# Replacements in a minibinder against 7-cyano-7-deazaguanine synthase

Target, from Hahella chejuensis: MNQSDTSLIPNRAVAIFSGGMDSFTLLNELVQEGKEVFALSFNYGQRHSKELECARQVCESLNIAHKIIDITAINSLLAGSSLTDDIQVPEGHYEEENMKSTVVPNRNMILLSLAIGYAVSLKAEAVYYGAHGGDHAIYPDCRPAFVEIMSEASKLANYEPVEVRAPYLYETKIEILRRGLALGLDYGQTWTCYNGREKACGKCGSCVERLEAFDKNDATDPLAYESVCTG

Starting design, 85 residues: MFDFDELFDDNDDSDSAARFLLRGLRLILREYEESYRGEGPDSLRTRLLRRDLLDYFAYVGYYLDRFGTDNDIDDFERIFRRFMQ

Structure prediction before any mutation:
């Protein structure tokens, strides 16, 4: 249904939101642009609940509709990845992880398909996710061609053409953080550490990448750390 | 006292954004080369990989111009020359 009247709801969007830095920046930028945002998070049996707890609190504070969808039932389809469940990633880990390319399930295609279905039910114009430049090489489902093809597939599969959008495709984590700092965002509301302890460990790949991004922006990470790796 | 910085004096390349991006360039280039050999230059997959690869060259080149070391730039140029052959 491609009408010029109120059959589509302009500026309504679904955002995949993990509780990590990049999806947090994306969510806030969409709100600042005046979008009507519906946040979608996934419980896939992740190693700890810190990110999802952050996501819930952020959406409450912003008064944004938020759904957390349990997809743990599909883990049996991904049995080859069960040896790597603590590093296997839905959208959120995507932002945190410099995963080696041997991990195989096309998780973003699965998550985007679900998000598209939700967007159709909402009459939303688009689904957003936080794929960015650091992910291009490691994750084929974060590359510009994939986003383009997935968006075209979405438009063909539905009477109402839902787009897939990844605004950070050509940005580094440093640049994404710079955007959020310019908006005055509080990154203490986010979690990226592999460990689910009271403080972030400061030593895992996700912590090192996060601390580097703050350092390159001449800013201090508000998250509490057990230790900080230099270099 | 043992200087902890001396153990990591070479600025661990595995964690820098520049080194990560260069590794990604090598990965996509290999994927493109494999697709080229297996499906030929005109297959949809090969054409889309080439587009993504060219976009990534531009992206990494822009990043290295701002934040890269001379060694990073040398590696980038070496990867680009391999693509051009």
């Amino acid at each position: 249904m491609n009408q010029s009247d109120t059959s589509l709801i302009p500026n309504r969007a679904v955002a995949i939101f993990s509780g990590g830095m990049d999806s947090f920046t994306l969510l806030n930028e969409l709100v600042q642009e005046g979008k009507e945002v519906f946040a979608l998070s996934f419980n896939y049996g992740q190693r700890h609940s810190k990110e999802l707890e952050c996501a819930r609190q952020v959406c409450e504070s912003l008064n944004i509709a938020h759904k957390i969808i349990d997809i743990t039932a599909i883990n049996s389809l991904l049995a080859g990845s069960s040896l790597t469940d603590d590093i296997q990633v839905p959208e959120g880990h995507y932002e945190e992880e410099n995963m080696k390319s041997t991990v195989v399930p096309n998780r973003n295609m699965i998550l985007l398909s679900l998000a598209i279905g939700y967007a159709v039910s909402l009459k939303a114009e688009a689904v957003y996710y936080g794929a960015h430049g650091g992910d291009h090489a490691i994750y084929p489902d974060c590359r510009p061609a994939f986003v383009e093809i997935m968006s075209e597939a979405s438009k063909l599969a539905n009477y109402e053409p839902v787009e897939v959008r990844a605004p950070y495709l050509y940005e580094t984590k440093i640049e994404i953080l710079r955007r959020g700092l310019a908006l005055g965002l509080d990154y203490g509301q986010t979690w990226t550490c592999y460990n689910g302890r009271e403080k972030a460990c400061g030593k895992c790949g996700s912590c090192v990448e996060r601390l580097e991004a703050f350092d390159k922006n001449d800013a201090t990470d508000p998250l509490a750390y057990e230790s900080v790796c230099t270099g | 006292m043992f200087d902890f910085d001396e153990l990591f004096d070479d600025n661990d390349d595995s964690d820098s954004a520049a080194r990560f991006l260069l590794r990604g360039l090598r990965l996509i280039l290999r994927e493109y080369e494999e697709s080229y050999r297996g499906e030929g230059p005109d297959s949809l997959r090969t054409r889309l990989l080439r587009r993504d690869l060219l976009d990534y060259f531009a992206y990494v080149g822009y990043y290295l111009d701002r934040f890269g070391t001379d060694n990073d730039i040398d590696d980038f140029e070496r990867i680009f020359r391999r693509f051009m052959q």

The site was largely helical. The binder's second helix lay against target Gly134, Ala137, Ile138 and Arg143, while its third helix reached from target Ala145, Glu148 and Ile149 across to Tyr170, Thr172 and Ile174. All structures and binding effects described here were computed, and none was measured.

Each trial was compared with the working design, meaning the best design up to that point.

## S16Y and D52E

With S16Y and D52E, the predicted interaction was undermined. Binder Ser16, in a loop, had only grazed target Glu212, whereas Tyr16 hydrogen-bonded to target Tyr94 and rested against Gly205, Val208 and Glu209. In the third helix, Glu52 kept the hydrogen bond that Asp52 had made to the backbone of target Ala145.

The binder shifted, however, and its Phe20 and Leu48 lost contact with target Ile138 and Ala145, respectively. Those losses may have outweighed the gains, but neither replacement could be blamed alone. Neither was kept.

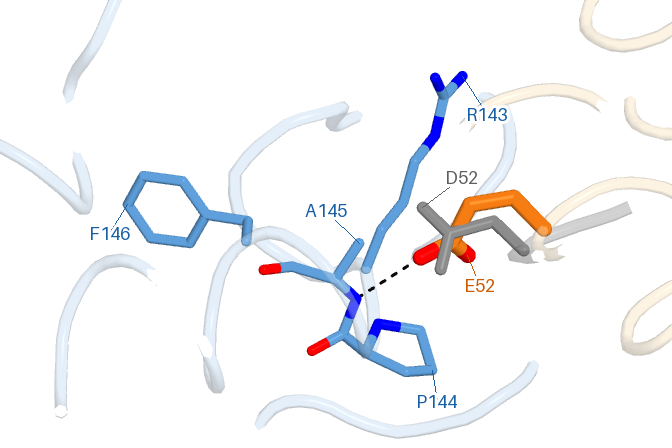
D52E beside target Arg143, Pro144 and Ala145, with the old side chain in gray, the new one in orange and target residues in blue. In every panel, a dashed line is a polar contact in that particular model; some don't hold up in repeat predictions, and the text doesn't count them.

## D55A

With D55A swapped in, the binder was predicted to bind much like the working design. Asp55, in the third helix, had both leaned on target Tyr170 and hydrogen-bonded to it. Alanine retained only the packing, which suggested that the hydrogen bond contributed little. The working design stayed as it was.

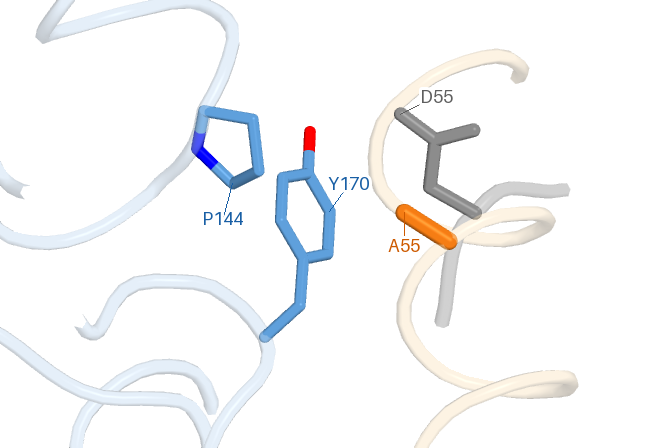
D55A with target Pro144 and Tyr170.

## Y59I

The Y59I replacement was roughly neutral for predicted affinity. Tyr59, in the third helix, had covered target Gly133 and Tyr170 through Thr172, with a hydrogen bond to the Glu171 backbone. The smaller isoleucine only brushed this patch in a shifted pose, so the ring and its hydroxyl appeared dispensable. The variant was not adopted.

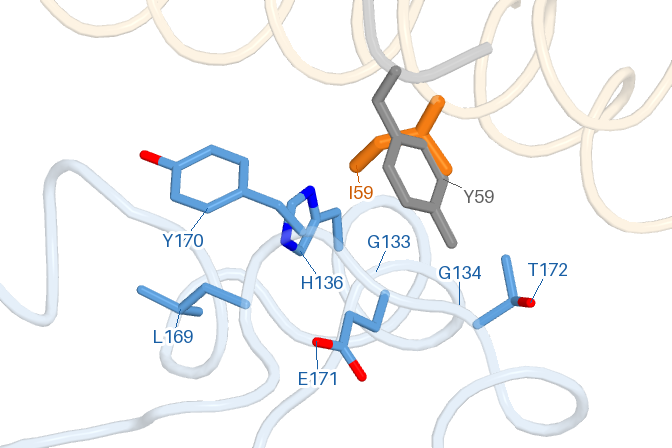
Y59I near target Gly133, His136, Tyr170, Glu171 and Thr172.

## L48Y

L48Y weakened predicted binding and was dropped. At this third-helix position, tyrosine touched target Ala145 and Ile149 just as leucine had, but the binder moved and its Tyr59 came off target Tyr170. The small nonpolar patch may have been unable to accept a bulky ring without displacing the helix.

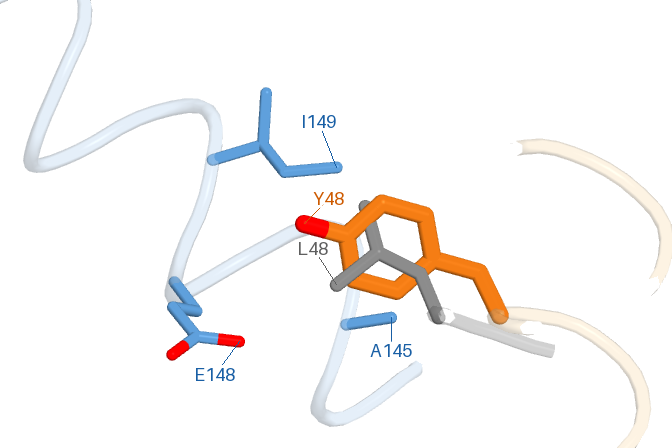
L48Y next to target Ala145, Glu148 and Ile149.

## D15K, L25W and Y63T

Owing to D15K, L25W and Y63T, the modelled interaction was probably undermined. Binder loop residue 15 reversed its charge and traded faint contact with target Val208 and Glu212 for faint contact with His93. In the second helix, Leu25 had skimmed target Ala137, and Trp25 found no consistent partner.

In the third helix, Thr63 gave up most of the packing that Tyr63 had made against target Thr172 and Ile174. That was a plausible cost, though it was not tested separately. None of the three was kept.

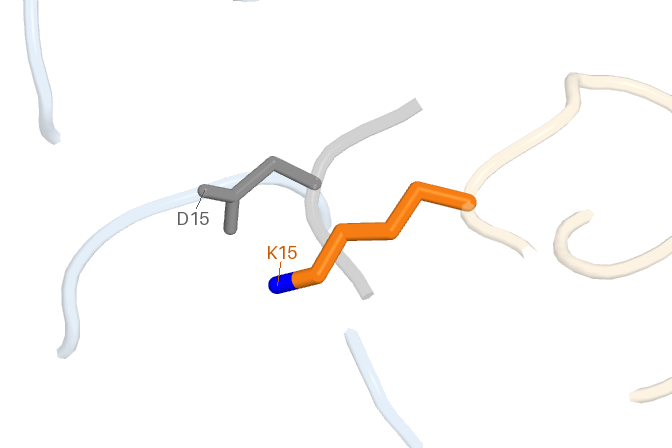
D15K, with the old binder laid onto the new pose and no target residue near enough to draw.

## F20H

Swapping in F20H left the binder about level with the working design in predicted binding. Phe20, in the second helix, had sat on target Gly134 and Ile138. Histidine still reached Ile138 and also met target His93 and Met99, suggesting that a smaller, more polar ring could serve here. Phenylalanine was retained.

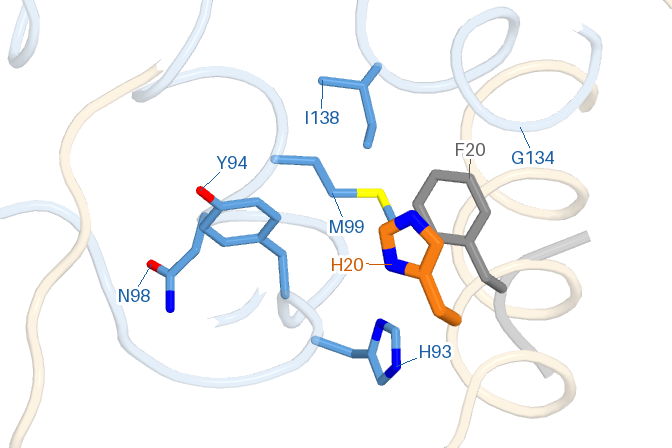
F20H among target His93, Met99, Gly134 and Ile138.

## L27A

The L27A replacement reduced predicted affinity and was set aside. Leu27, in the second helix, had covered target Ala137, while alanine made only glancing contact with target Glu96. Neighbouring binder Ile28 also left Ala137 as the pose changed. Lost nonpolar packing around that small target side chain was a likely explanation.

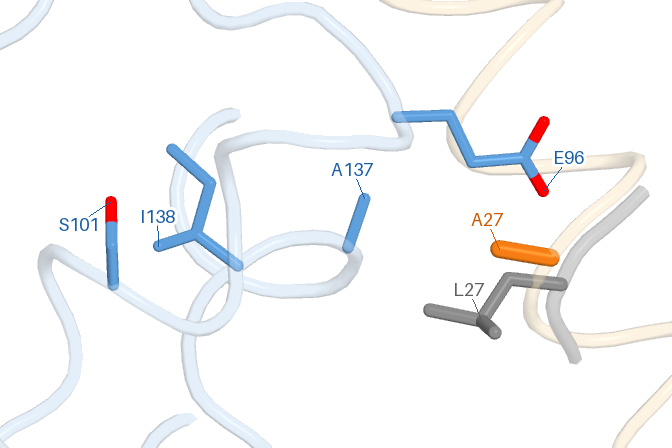
L27A with target Glu96, Ser101, Ala137 and Ile138.

## R51F

R51F greatly weakened predicted binding. Arg51, in the third helix, had formed a salt bridge with target Glu148. Phenylalanine lay against target Pro144 and Ala145 but offered no charge to pair with the glutamate, and binder Phe20 and Tyr59 lost some of their packing. The salt bridge may therefore have helped position the whole binder. Arginine stayed.

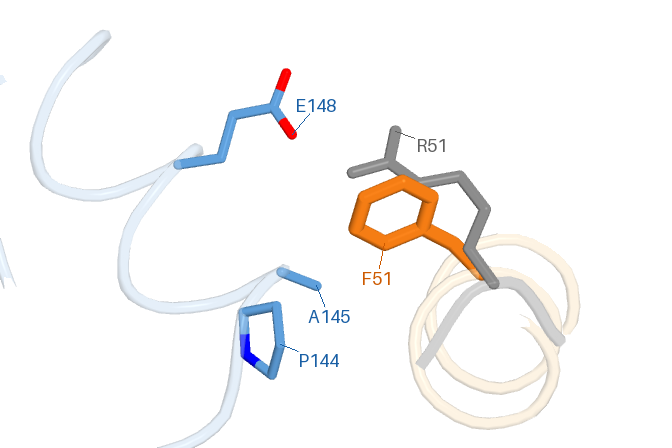
R51F beside target Pro144, Ala145 and Glu148.

## Y59I and Y62R

With Y59I and Y62R together, the predicted interaction was reinforced, and this variant became the working design. In the third helix, Tyr62 had scarcely reached target Glu175. Arg62 formed a salt bridge with it and hydrogen-bonded to the backbone of target Tyr170. Binder Ile59 kept contact with target Gly133 and Tyr170, without the former hydrogen bond to Glu171.

Because Y59I alone had been neutral, the gain most likely came from the long, positively charged arginine, either by itself or in concert with isoleucine.

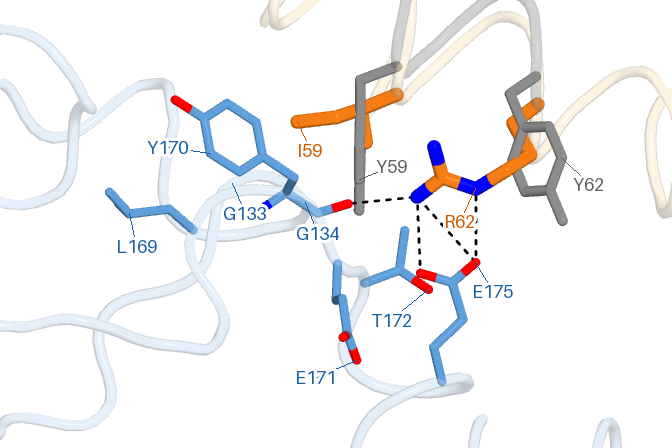
Y59I and Y62R near target Gly133, Tyr170, Glu171 and Glu175.

## A17Y

With A17Y swapped in, the design ended up a stronger predicted binder, and the replacement was carried forward. Ala17, in the second helix, had engaged target Glu212 through a backbone hydrogen bond. Tyrosine preserved that bond and added packing against target Thr172 and Ile174. Its ring apparently covered surface that alanine could not reach, without moving the binder.

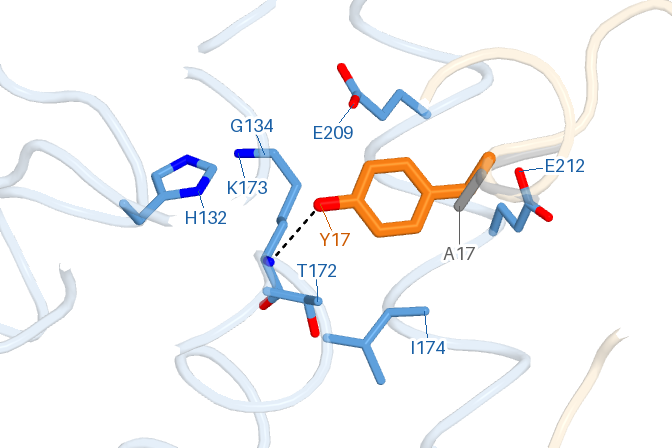
A17Y with target Thr172, Ile174, Glu209 and Glu212.

## L27A and F67Y

The L27A and F67Y replacements were together about neutral for predicted affinity. In this working design, binder Leu27 only grazed target Arg143, and Ala27 settled against target Glu96. In the third helix, Tyr67 kept phenylalanine's contact with target Lys216 and added a hydrogen bond to Arg178. Meanwhile, binder Tyr17 lost its hold on target Ile174 and Glu212.

Leucine may have mattered less than in the starting design, or gains and losses may have cancelled. The pair was not adopted.

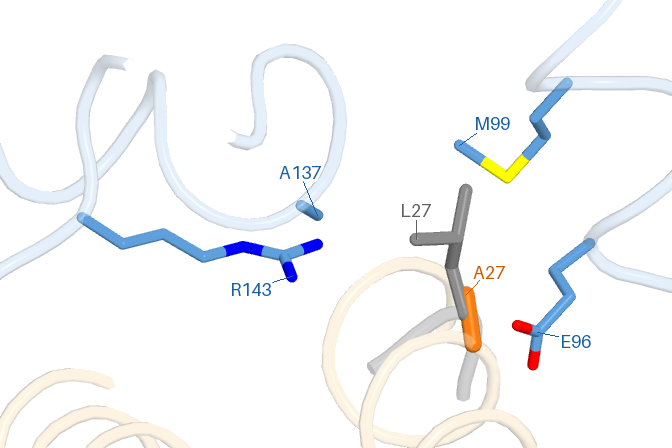
L27A near target Glu96, Met99, Ala137 and Arg143.

## D52Y and D55F

D52Y and D55F sharply weakened predicted binding and were discarded. Binder Asp52 had fitted against target Arg143 and Ala145, hydrogen-bonding to the latter's backbone, and Asp55 had rested on target Tyr170. The variant could not be placed reliably, so its contacts offered no explanation. Crowding by the rings or loss of the aspartate's hydrogen bond could have been responsible.

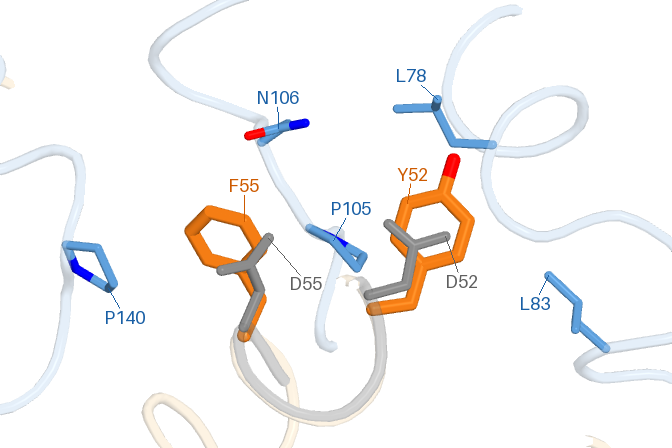
D52Y and D55F, with the old binder laid onto the new pose and target Leu78, Leu83, Pro105, Asn106 and Pro140 drawn.

## G24W

Due to G24W, the predicted interaction was severely undermined. Gly24, in the second helix, had made no lasting target contact. Tryptophan pressed against target Gly133, Ala137 and Ile138 and hydrogen-bonded to the Ala137 backbone, but binder Ile28 lost target Ala137 and binder Asp52 lost target Arg143.

The contacts alone did not explain so large a drop. Glycine, which was retained, may have allowed a close approach that the bulky indole obstructed.

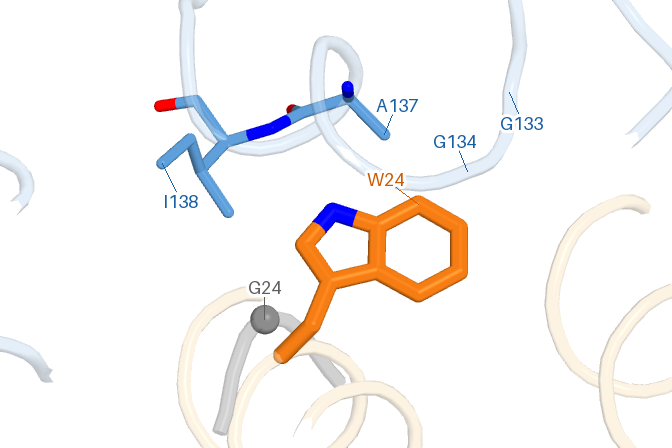
G24W against target Gly133, Gly134, Ala137 and Ile138.

## I28F, D55A and R66E

Swapping in I28F, D55A and R66E gave a stronger predicted binder, which became the working design. In the third helix, Arg66 had lacked a stable partner, whereas Glu66 formed a salt bridge with target Arg178. Binder Phe28 kept isoleucine's contact with target Arg143 but not Ala137, and Ala55 remained on target Tyr170.

The charge reversal was an appealing explanation, and D55A had been neutral in the starting design, but this trial could not divide the credit.

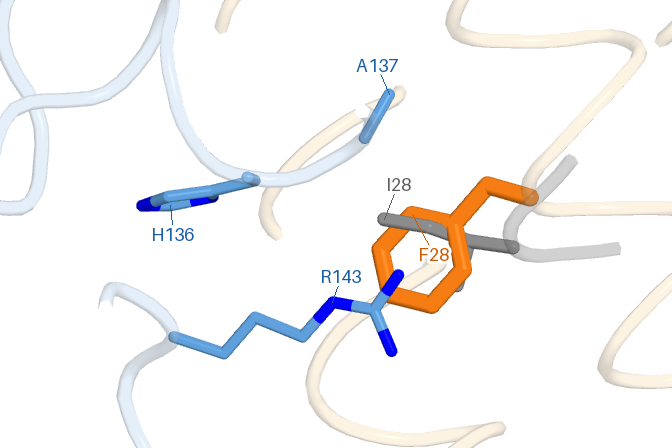
I28F beside target His136, Ala137 and Arg143.

## L25Y and D52W

The L25Y and D52W replacements greatly reduced predicted affinity and were not kept. Binder Leu25 had been at the fringe of target Ala137, while Asp52 had nestled against target Pro144 and Ala145 with its hydrogen bond intact. No dependable pose emerged for the variant. The result again suggested little room for a ring at position 52, although L25Y could have contributed.

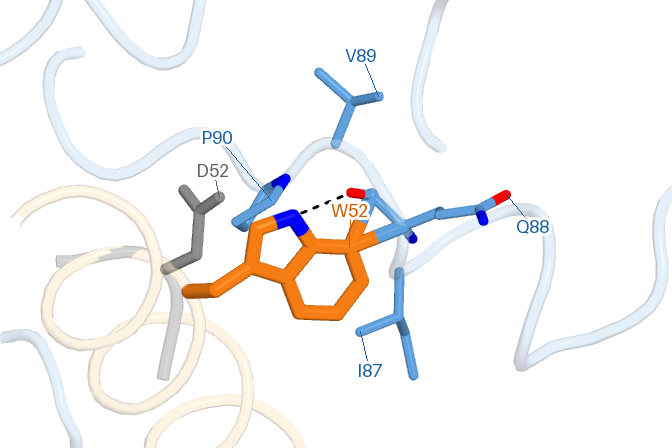
D52W, with the old binder laid onto the new pose and target Ile87, Gln88, Val89 and Pro90 drawn.

## The final design

The best design overall carried A17Y, I28F, D55A, Y59I, Y62R and R66E, and was predicted to bind far better than the starting design.

Final sequence: MFDFDELFDDNDDSDSYARFLLRGLRLFLREYEESYRGEGPDSLRTRLLRRDLLAYFAIVGRYLDEFGTDNDIDDFERIFRRFMQ

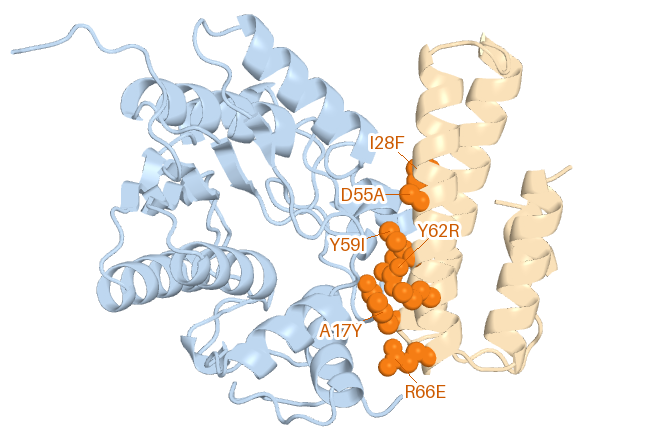
The final complex, with the target in pale blue, the binder in pale orange and side chains that differ from the start as orange spheres.

## What the target wanted from a binder

The predictions favored complementary charges along the binder's third helix: Arg51 facing target Glu148, Arg62 facing target Glu175 and Glu66 facing target Arg178. The evidence was most direct for Arg51 and least direct for Glu66. They also favored the short Asp52 against the backbone of target Ala145. Every variant with a larger residue there fared worse, though each carried another replacement.

For packing, the predictions favored binder Tyr17 over target Thr172 and Ile174, leucine at position 48 against target Ala145, and possibly Tyr63 against target Ile174. Binder Leu27 mattered in the starting design but less clearly later. Other binder positions were more forgiving, with 20 accepting histidine, 55 alanine and 59 isoleucine.

The changes to avoid were removing the charge of binder Arg51 and placing bulky rings at positions 24, 48 and probably 52. New contacts did not reliably improve predicted binding when established packing was lost elsewhere.